A tryptophan on a loop-flanked stretch of helix marked one end of the binding site on the target, a CHAD domain-containing protein from Chromatiales. From there, a band of hydrophobic side chains edged with arginines ran beneath the two helices of a 91-residue minibinder.

Target sequence: MEPLTSSTLESLFNHGSRWLANLRRAKSARKRESVKALRQVILAARETAVYIRKLNDSDERDHDIERHLSLLWTEPGFCLEDLELKKLAKRCQIKGKHWADPGHYERSNIWQGKCWWN

Starting binder: QEEEEEEEELDEEIRAIIKEIEDALKKTFKLIPKLAASGDPRSAELLFPLIDIFMILFEIYLALVAALEEDEEEAAKSGDPKDKKKKKKKR

Backbone model:
Amino acid sequence: MEPLTSSTLESLFNHGSRWLANLRRAKSARKRESVKALRQVILAARETAVYIRKLNDSDERDHDIERHLSLLWTEPGFCLEDLELKKLAKRCQIKGKHWADPGHYERSNIWQGKCWWN
Amino acid sequence: QEEEEEEEELDEEIRAIIKEIEDALKKTFKLIPKLAASGDPRSAELLFPLIDIFMILFEIYLALVAALEEDEEEAAKSGDPKDKKKKKKKR
């Protein structure tokens, strides 16, 4: 059984270095798509944090906002998969699915059981 | 204008993304203790999704920072390969 250190740290470094090397060789359109996808993840995360603050302040769920969050997380997942960033894309897709069907009595199931870190 | 200019523009774009992630990390990080300190069970339940998006942002941040550091080391090697910057890959 091989050390976890070599798979965790080297995987992170190789992933970032490989993505950047590929991006440097890519044509301008792929460069723009890659940058756009990363910014969309940042936007999705920011909008989710804003909504979480609103939920905390008002305790009022808004299914329109949750539907919007689902789209924000789903869209970069497709782009990231095309760019061979599959682990990040999978995380985005999972979050898109969470917000598409949060359900009014699923709050503990959504928060506790659905791959919240994976 | 040359290939070096295009590479420099991409590096600047990646650095801009890193700054955007840093800003998002700071704002998310400030919200975490507010939810944790409230004592309200509903606030505690919101901690999990909030921590999850923080971890996603942090993972992207680390990957981009590591990629830029290796890129800078490689550029130095193409000019002066005996660089003592101590590879940040921790080998």

All structures and outcomes described here came from computation, and none was measured in an experiment.

The first design made the replacements D23E/K89A. With the binder carrying both, its predicted affinity held steady, so the starting sequence remained the best design so far. D23, on the binder's first helix, had formed a salt bridge with target R46, which the longer glutamate did not maintain. Loop position 89 had no lasting target contact either way. The bridge therefore seemed dispensable.

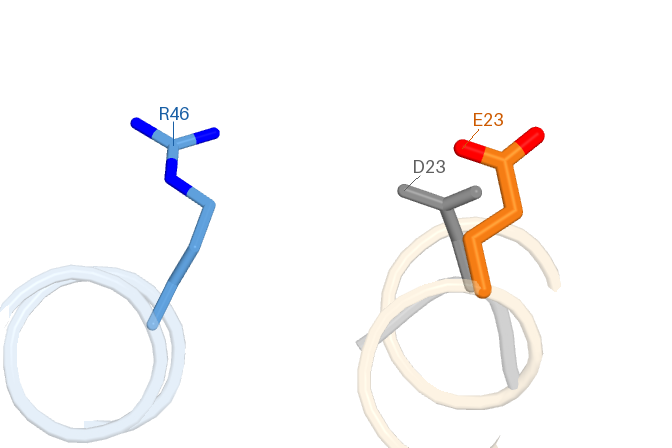
D23E near target R46, with the old side chain in gray, the new one in orange and target residues in blue. Each close-up shows one of several predicted models, with close polar atoms joined by dashes; the discussion ignores those that don't recur across predictions.

In silico, D11E/I17Y lowered affinity and was dropped. In the first helix, E11 lost the salt bridge that D11 had made with target R24. I17 had rested against target L38 and R39, whereas the bulkier tyrosine lay against target V35 and R39. Either the missing charge pair or the altered packing could have been responsible.

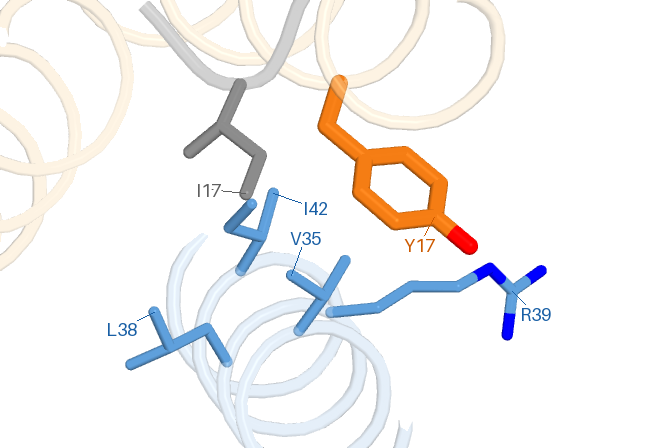
I17Y with target V35, L38, R39 and I42.

Basically, A67S left predicted binding where it was, and it was not kept. The alanine, in the second helix, had nestled against target L20, which the more polar serine only grazed. That small contact apparently mattered little.

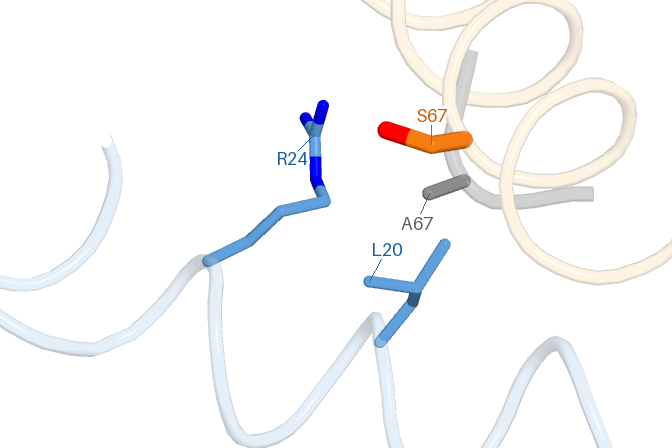
A67S with target L20 and R24, the old binder laid onto the new pose.

A24Y/L46R weakened modelled binding and was discarded. A24 had scarcely reached target R46, while tyrosine lay across target A45, R46 and A49 and hydrogen-bonded to the A45 backbone. In the second helix, arginine kept the leucine's packing on target I52, L55 and N56, adding hydrogen bonds and a salt bridge to target D59. These richer contacts did not explain the decline.

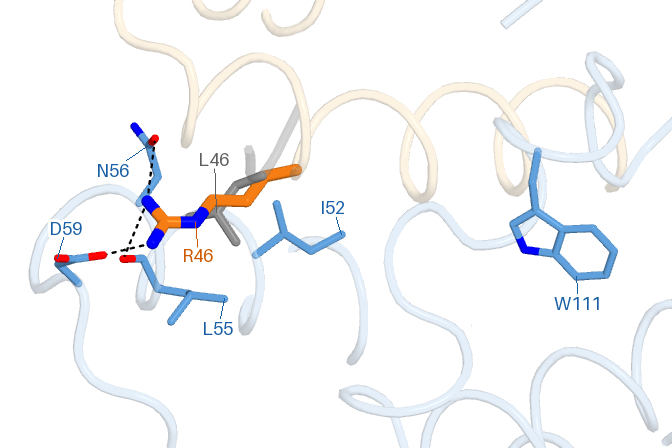
L46R with target I52, L55, N56, D59 and W111.

Against the target, the L10Y variant was predicted to perform better, and it became the best design so far. The leucine, early in the first helix, had touched target L23 and R24. Tyrosine kept both, extended to target L20, K31 and V35, and hydrogen-bonded to target S34. A broad ring tipped with a hydroxyl seemed well suited to this partly greasy, partly polar patch.

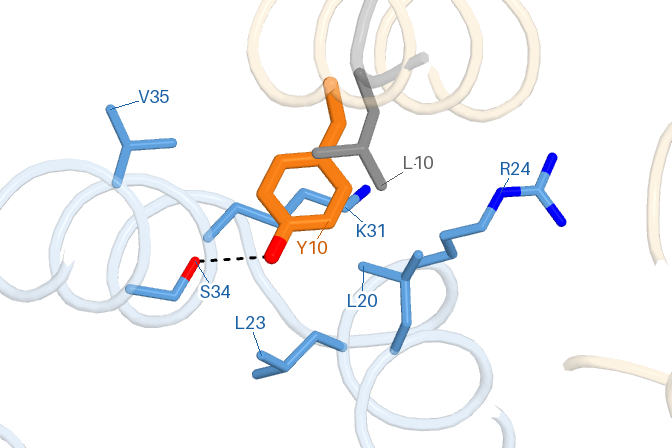
L10Y with target L20, L23, R24, K31, S34 and V35.

When the binder carried Y10T/E59M, its predicted affinity fell sharply, and the pair was rejected. Threonine retained only target K31 from the tyrosine's many partners. In the second helix, E59 had made a salt bridge with target R91 and a hydrogen bond to target W116; methionine offered neither, lying against target L12 and W19. Both losses could have contributed.

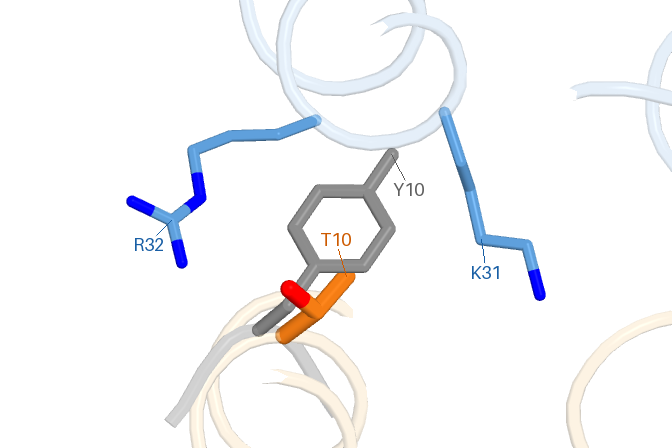
Y10T with target K31 and R32, the old binder laid onto the new pose.

In silico, A63E/A66I raised affinity, and both second-helix replacements joined L10Y in the best design so far. A63 had touched target L12 and W117, whereas glutamate packed against target W19 and hydrogen-bonded to it. A66 had contacted target F13, but isoleucine found no consistent partner. The new hydrogen bond was a plausible source of the gain, though neither replacement was tested alone.

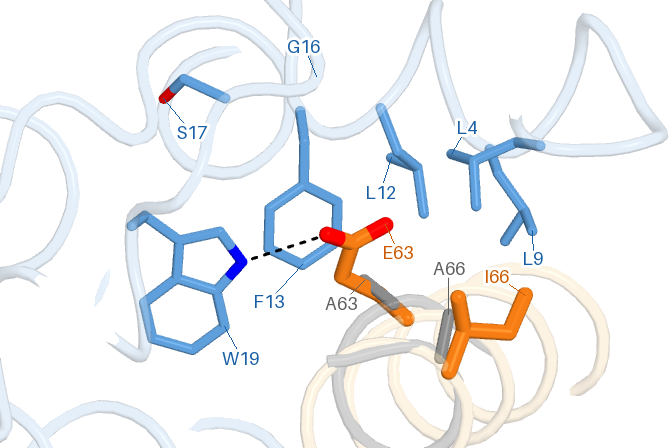
A63E and A66I with target L4, L9, L12, F13, G16, S17 and W19.

Basically, E7L/E13K pushed predicted binding upward, and this first-helix pair was added to the best design so far. L7 gave up the glutamate's salt bridge with target R24 but still lay against that arginine, whose long stem can support a nonpolar neighbor. K13 touched target V35 just as E13 had. Elsewhere, binder E63 gained a hydrogen bond to the backbone of target L20, and binder D71 settled against target R24. The benefit may have been indirect, and it could not be assigned to either replacement.

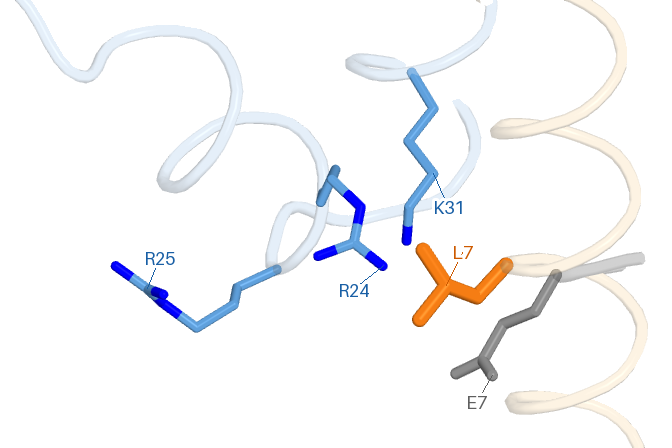
E7L with target R24, R25 and K31.

Y10V/A24M greatly weakened modelled binding and was set aside. Valine reached only target K31 and R32, losing the ring's broad packing and its hydrogen bond to target S34. Binder L7 and D11 also let go of target R24. Methionine at position 24 gained contact with target A45 and R46, but, as with tyrosine there, extra bulk came in a design that fared worse.

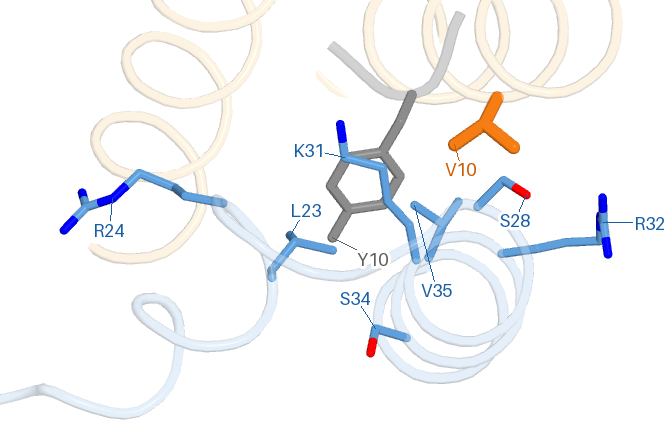
Y10V with target L23, R24, S28, K31, R32, S34 and V35.

Against the target, the L57R variant was predicted to perform far worse than the best design so far. L57, midway along the second helix, had sat against target A45. Arginine made no lasting contact, the binder shifted, and binder E20 and D23 lost their polar links to target R46. A long, charged side chain probably could not be accommodated on this nonpolar surface.

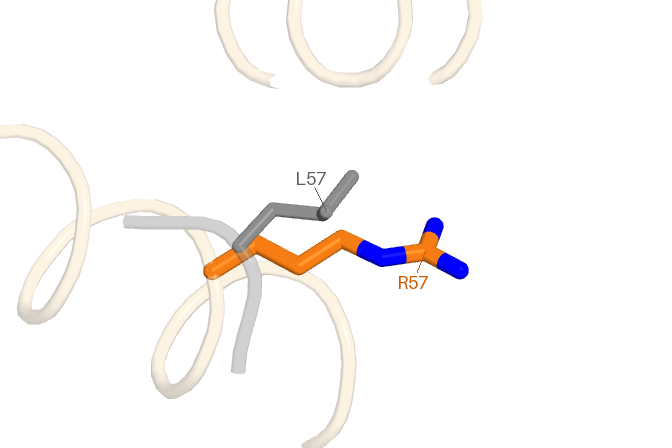
L57R with the old binder laid onto the new pose and no target residue close enough to draw.

With Y10Q alone in the binder, predicted affinity dropped steeply, so the tyrosine stayed. Glutamine touched only target R32, and the binder moved, pulling its L7, K13 and I14 away from their partners. This single replacement showed how much depended on position 10. Glutamine can form hydrogen bonds too, so the ring's shape and reach were probably essential.

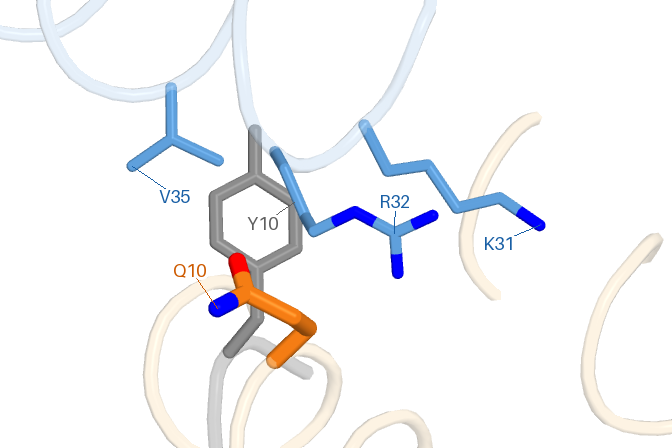
Y10Q with target K31, R32 and V35, the old binder laid onto the new pose.

In silico, D11P/E59Q lowered affinity and was not adopted. Proline removed the salt bridge to target R24 and may have distorted the first helix. Glutamine, similar in size to glutamate but neutral, lost the bridge to target R91. Both positions had now been changed twice in designs that fared worse, though always alongside another replacement.

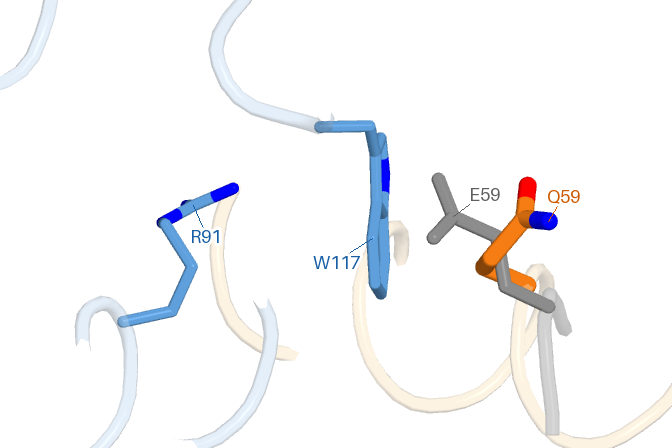
E59Q with target R91 and W117.

Basically, M55F moved predicted binding neither up nor down, and the methionine was retained. It had only brushed target R91 from the second helix, and phenylalanine found no regular partner. An aromatic ring evidently offered little without a surface to cover.

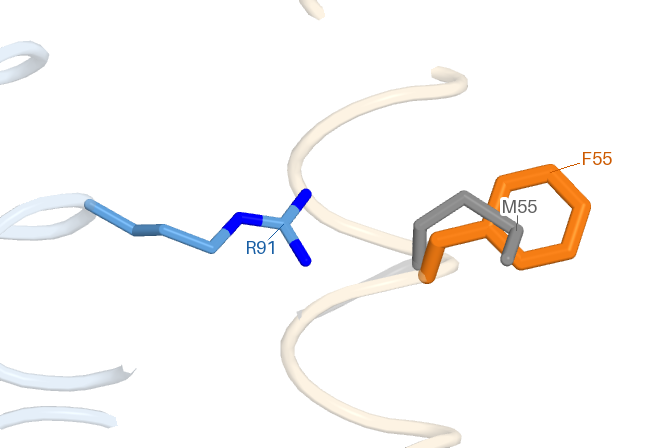
M55F near target R91.

L57K/E63P severely weakened modelled binding and was abandoned. The variant could not be placed on the target with confidence, so its contacts were unknown. Lysine put a charge where leucine had met target A45, echoing the arginine result. Proline removed the side chain that had hydrogen-bonded to the backbone of target W19 and L20, and it could also have kinked the second helix.

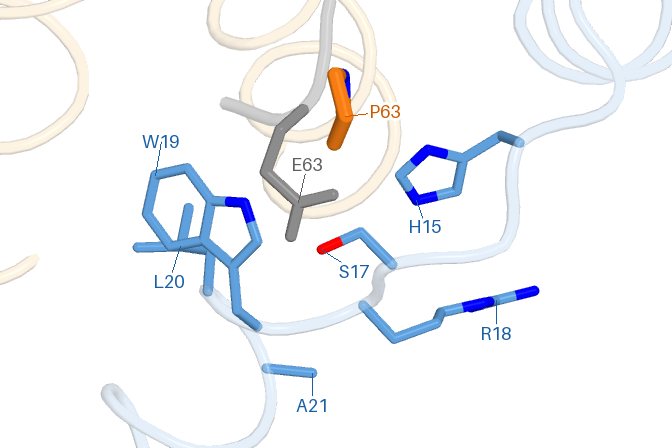
E63P with target H15, S17, R18, W19, L20 and A21, the variant laid onto the earlier design's pose.

Against the target, the E6T/I17A variant was predicted to do much worse, and it went no further. Threonine lost the hydrogen bond from E6 to target S28. I17 had spanned target V35, L38 and R39, of which alanine reached only R39. The binder shifted, and its Y10 came away from target L20 and R24. Together with the I17Y result, this suggested that a medium-sized hydrophobic residue fitted position 17, although neither design isolated it.

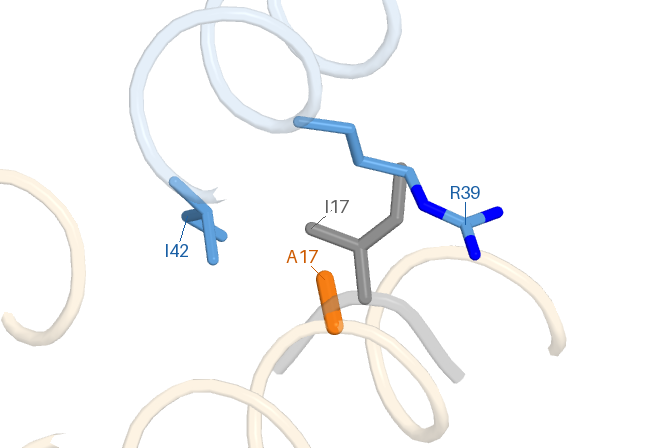
I17A with target R39 and I42, the old binder laid onto the new pose.

When the binder carried K90A, its predicted affinity stayed about the same, leaving the best design so far unchanged. Neither lysine nor alanine engaged the target from this position in the binder's tail, which fitted the lack of effect.

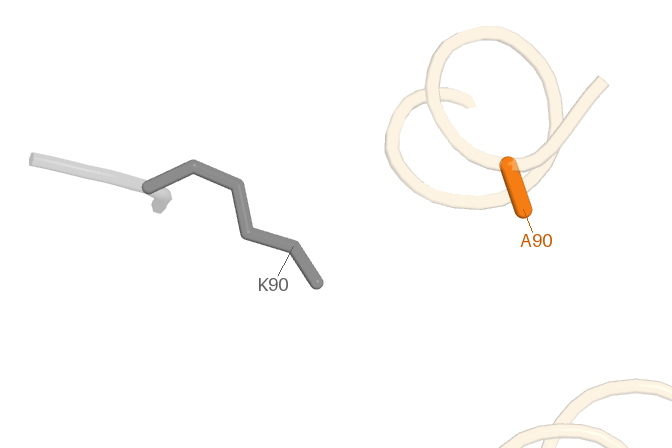
K90A with the old binder laid onto the new pose and no target residue near enough to show.

In silico, E45F/L62V did not appreciably alter affinity and was not carried forward. Near the start of the second helix, E45 had hardly met target E106, while phenylalanine reached target C115 and W117. Valine preserved the leucine's contact with target F13. The added aromatic packing at the edge of the site brought no evident net benefit.

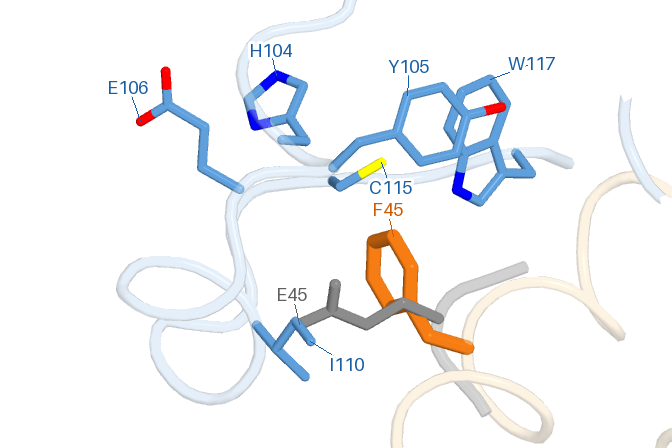
E45F with target H104, Y105, E106, I110, C115 and W117.

Basically, I60D/E69D pushed predicted binding far downward and was rejected. No reliable placement on the target emerged. I60, in the second helix, had packed against target V41 and L88, whereas E69 had no steady partner. Burying a carboxylate between those hydrophobic residues was the likelier cause, though the pair was not separated.

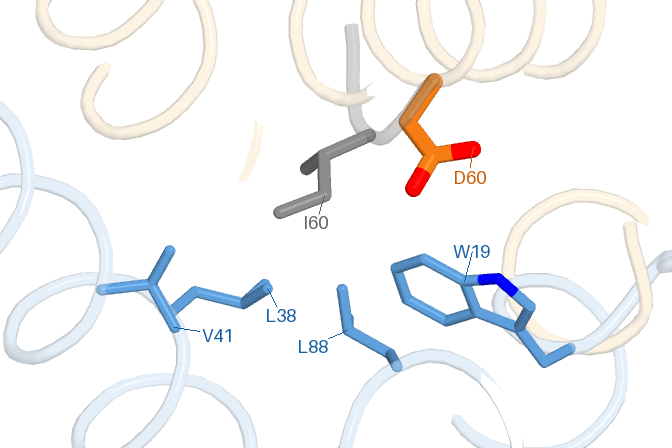
I60D with target W19, L38, V41 and L88, the variant laid onto the earlier design's pose.

The best design overall carried E7L/L10Y/E13K/A63E/A66I. It was predicted to bind far better than the starting binder, with a confidently modelled interface.

Final binder: QEEEEELEEYDEKIRAIIKEIEDALKKTFKLIPKLAASGDPRSAELLFPLIDIFMILFEIYLELVIALEEDEEEAAKSGDPKDKKKKKKKR

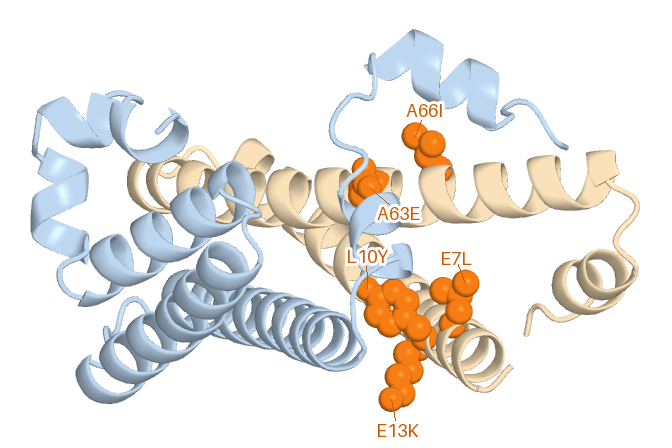
The whole final complex, with the target in pale blue, the binder in pale orange and side chains that differ from the start as orange spheres.

For this target, the predictions most clearly favored tyrosine at binder position 10, covering target L20, R24, K31 and V35 and hydrogen-bonding to target S34. They also favored an aliphatic center, with binder L57 on target A45 and, on evidence from paired replacements, binder I60 on target V41 and L88 and binder I17 on target V35, L38 and R39. Binder L46, P49, I53 and I56 continued that hydrophobic surface but were largely untested.

Around this center, the preferred designs placed acids where they had specific partners: binder E63 at the backbone of target W19 and L20, binder D11 at target R24, and binder E59 at target R91. Binder L7, K13 and I66 belonged to favorable pairs, with their individual worth unresolved.

The predictions argued against smaller residues at binder position 10 and charges at 57 and, less directly, against a charge at 60, bulk at 24 and prolines within the helices. Replacements in the tail or at the rim, at binder positions 45, 55, 67, 89 and 90, made little difference, and added contacts alone did not ensure better predicted binding.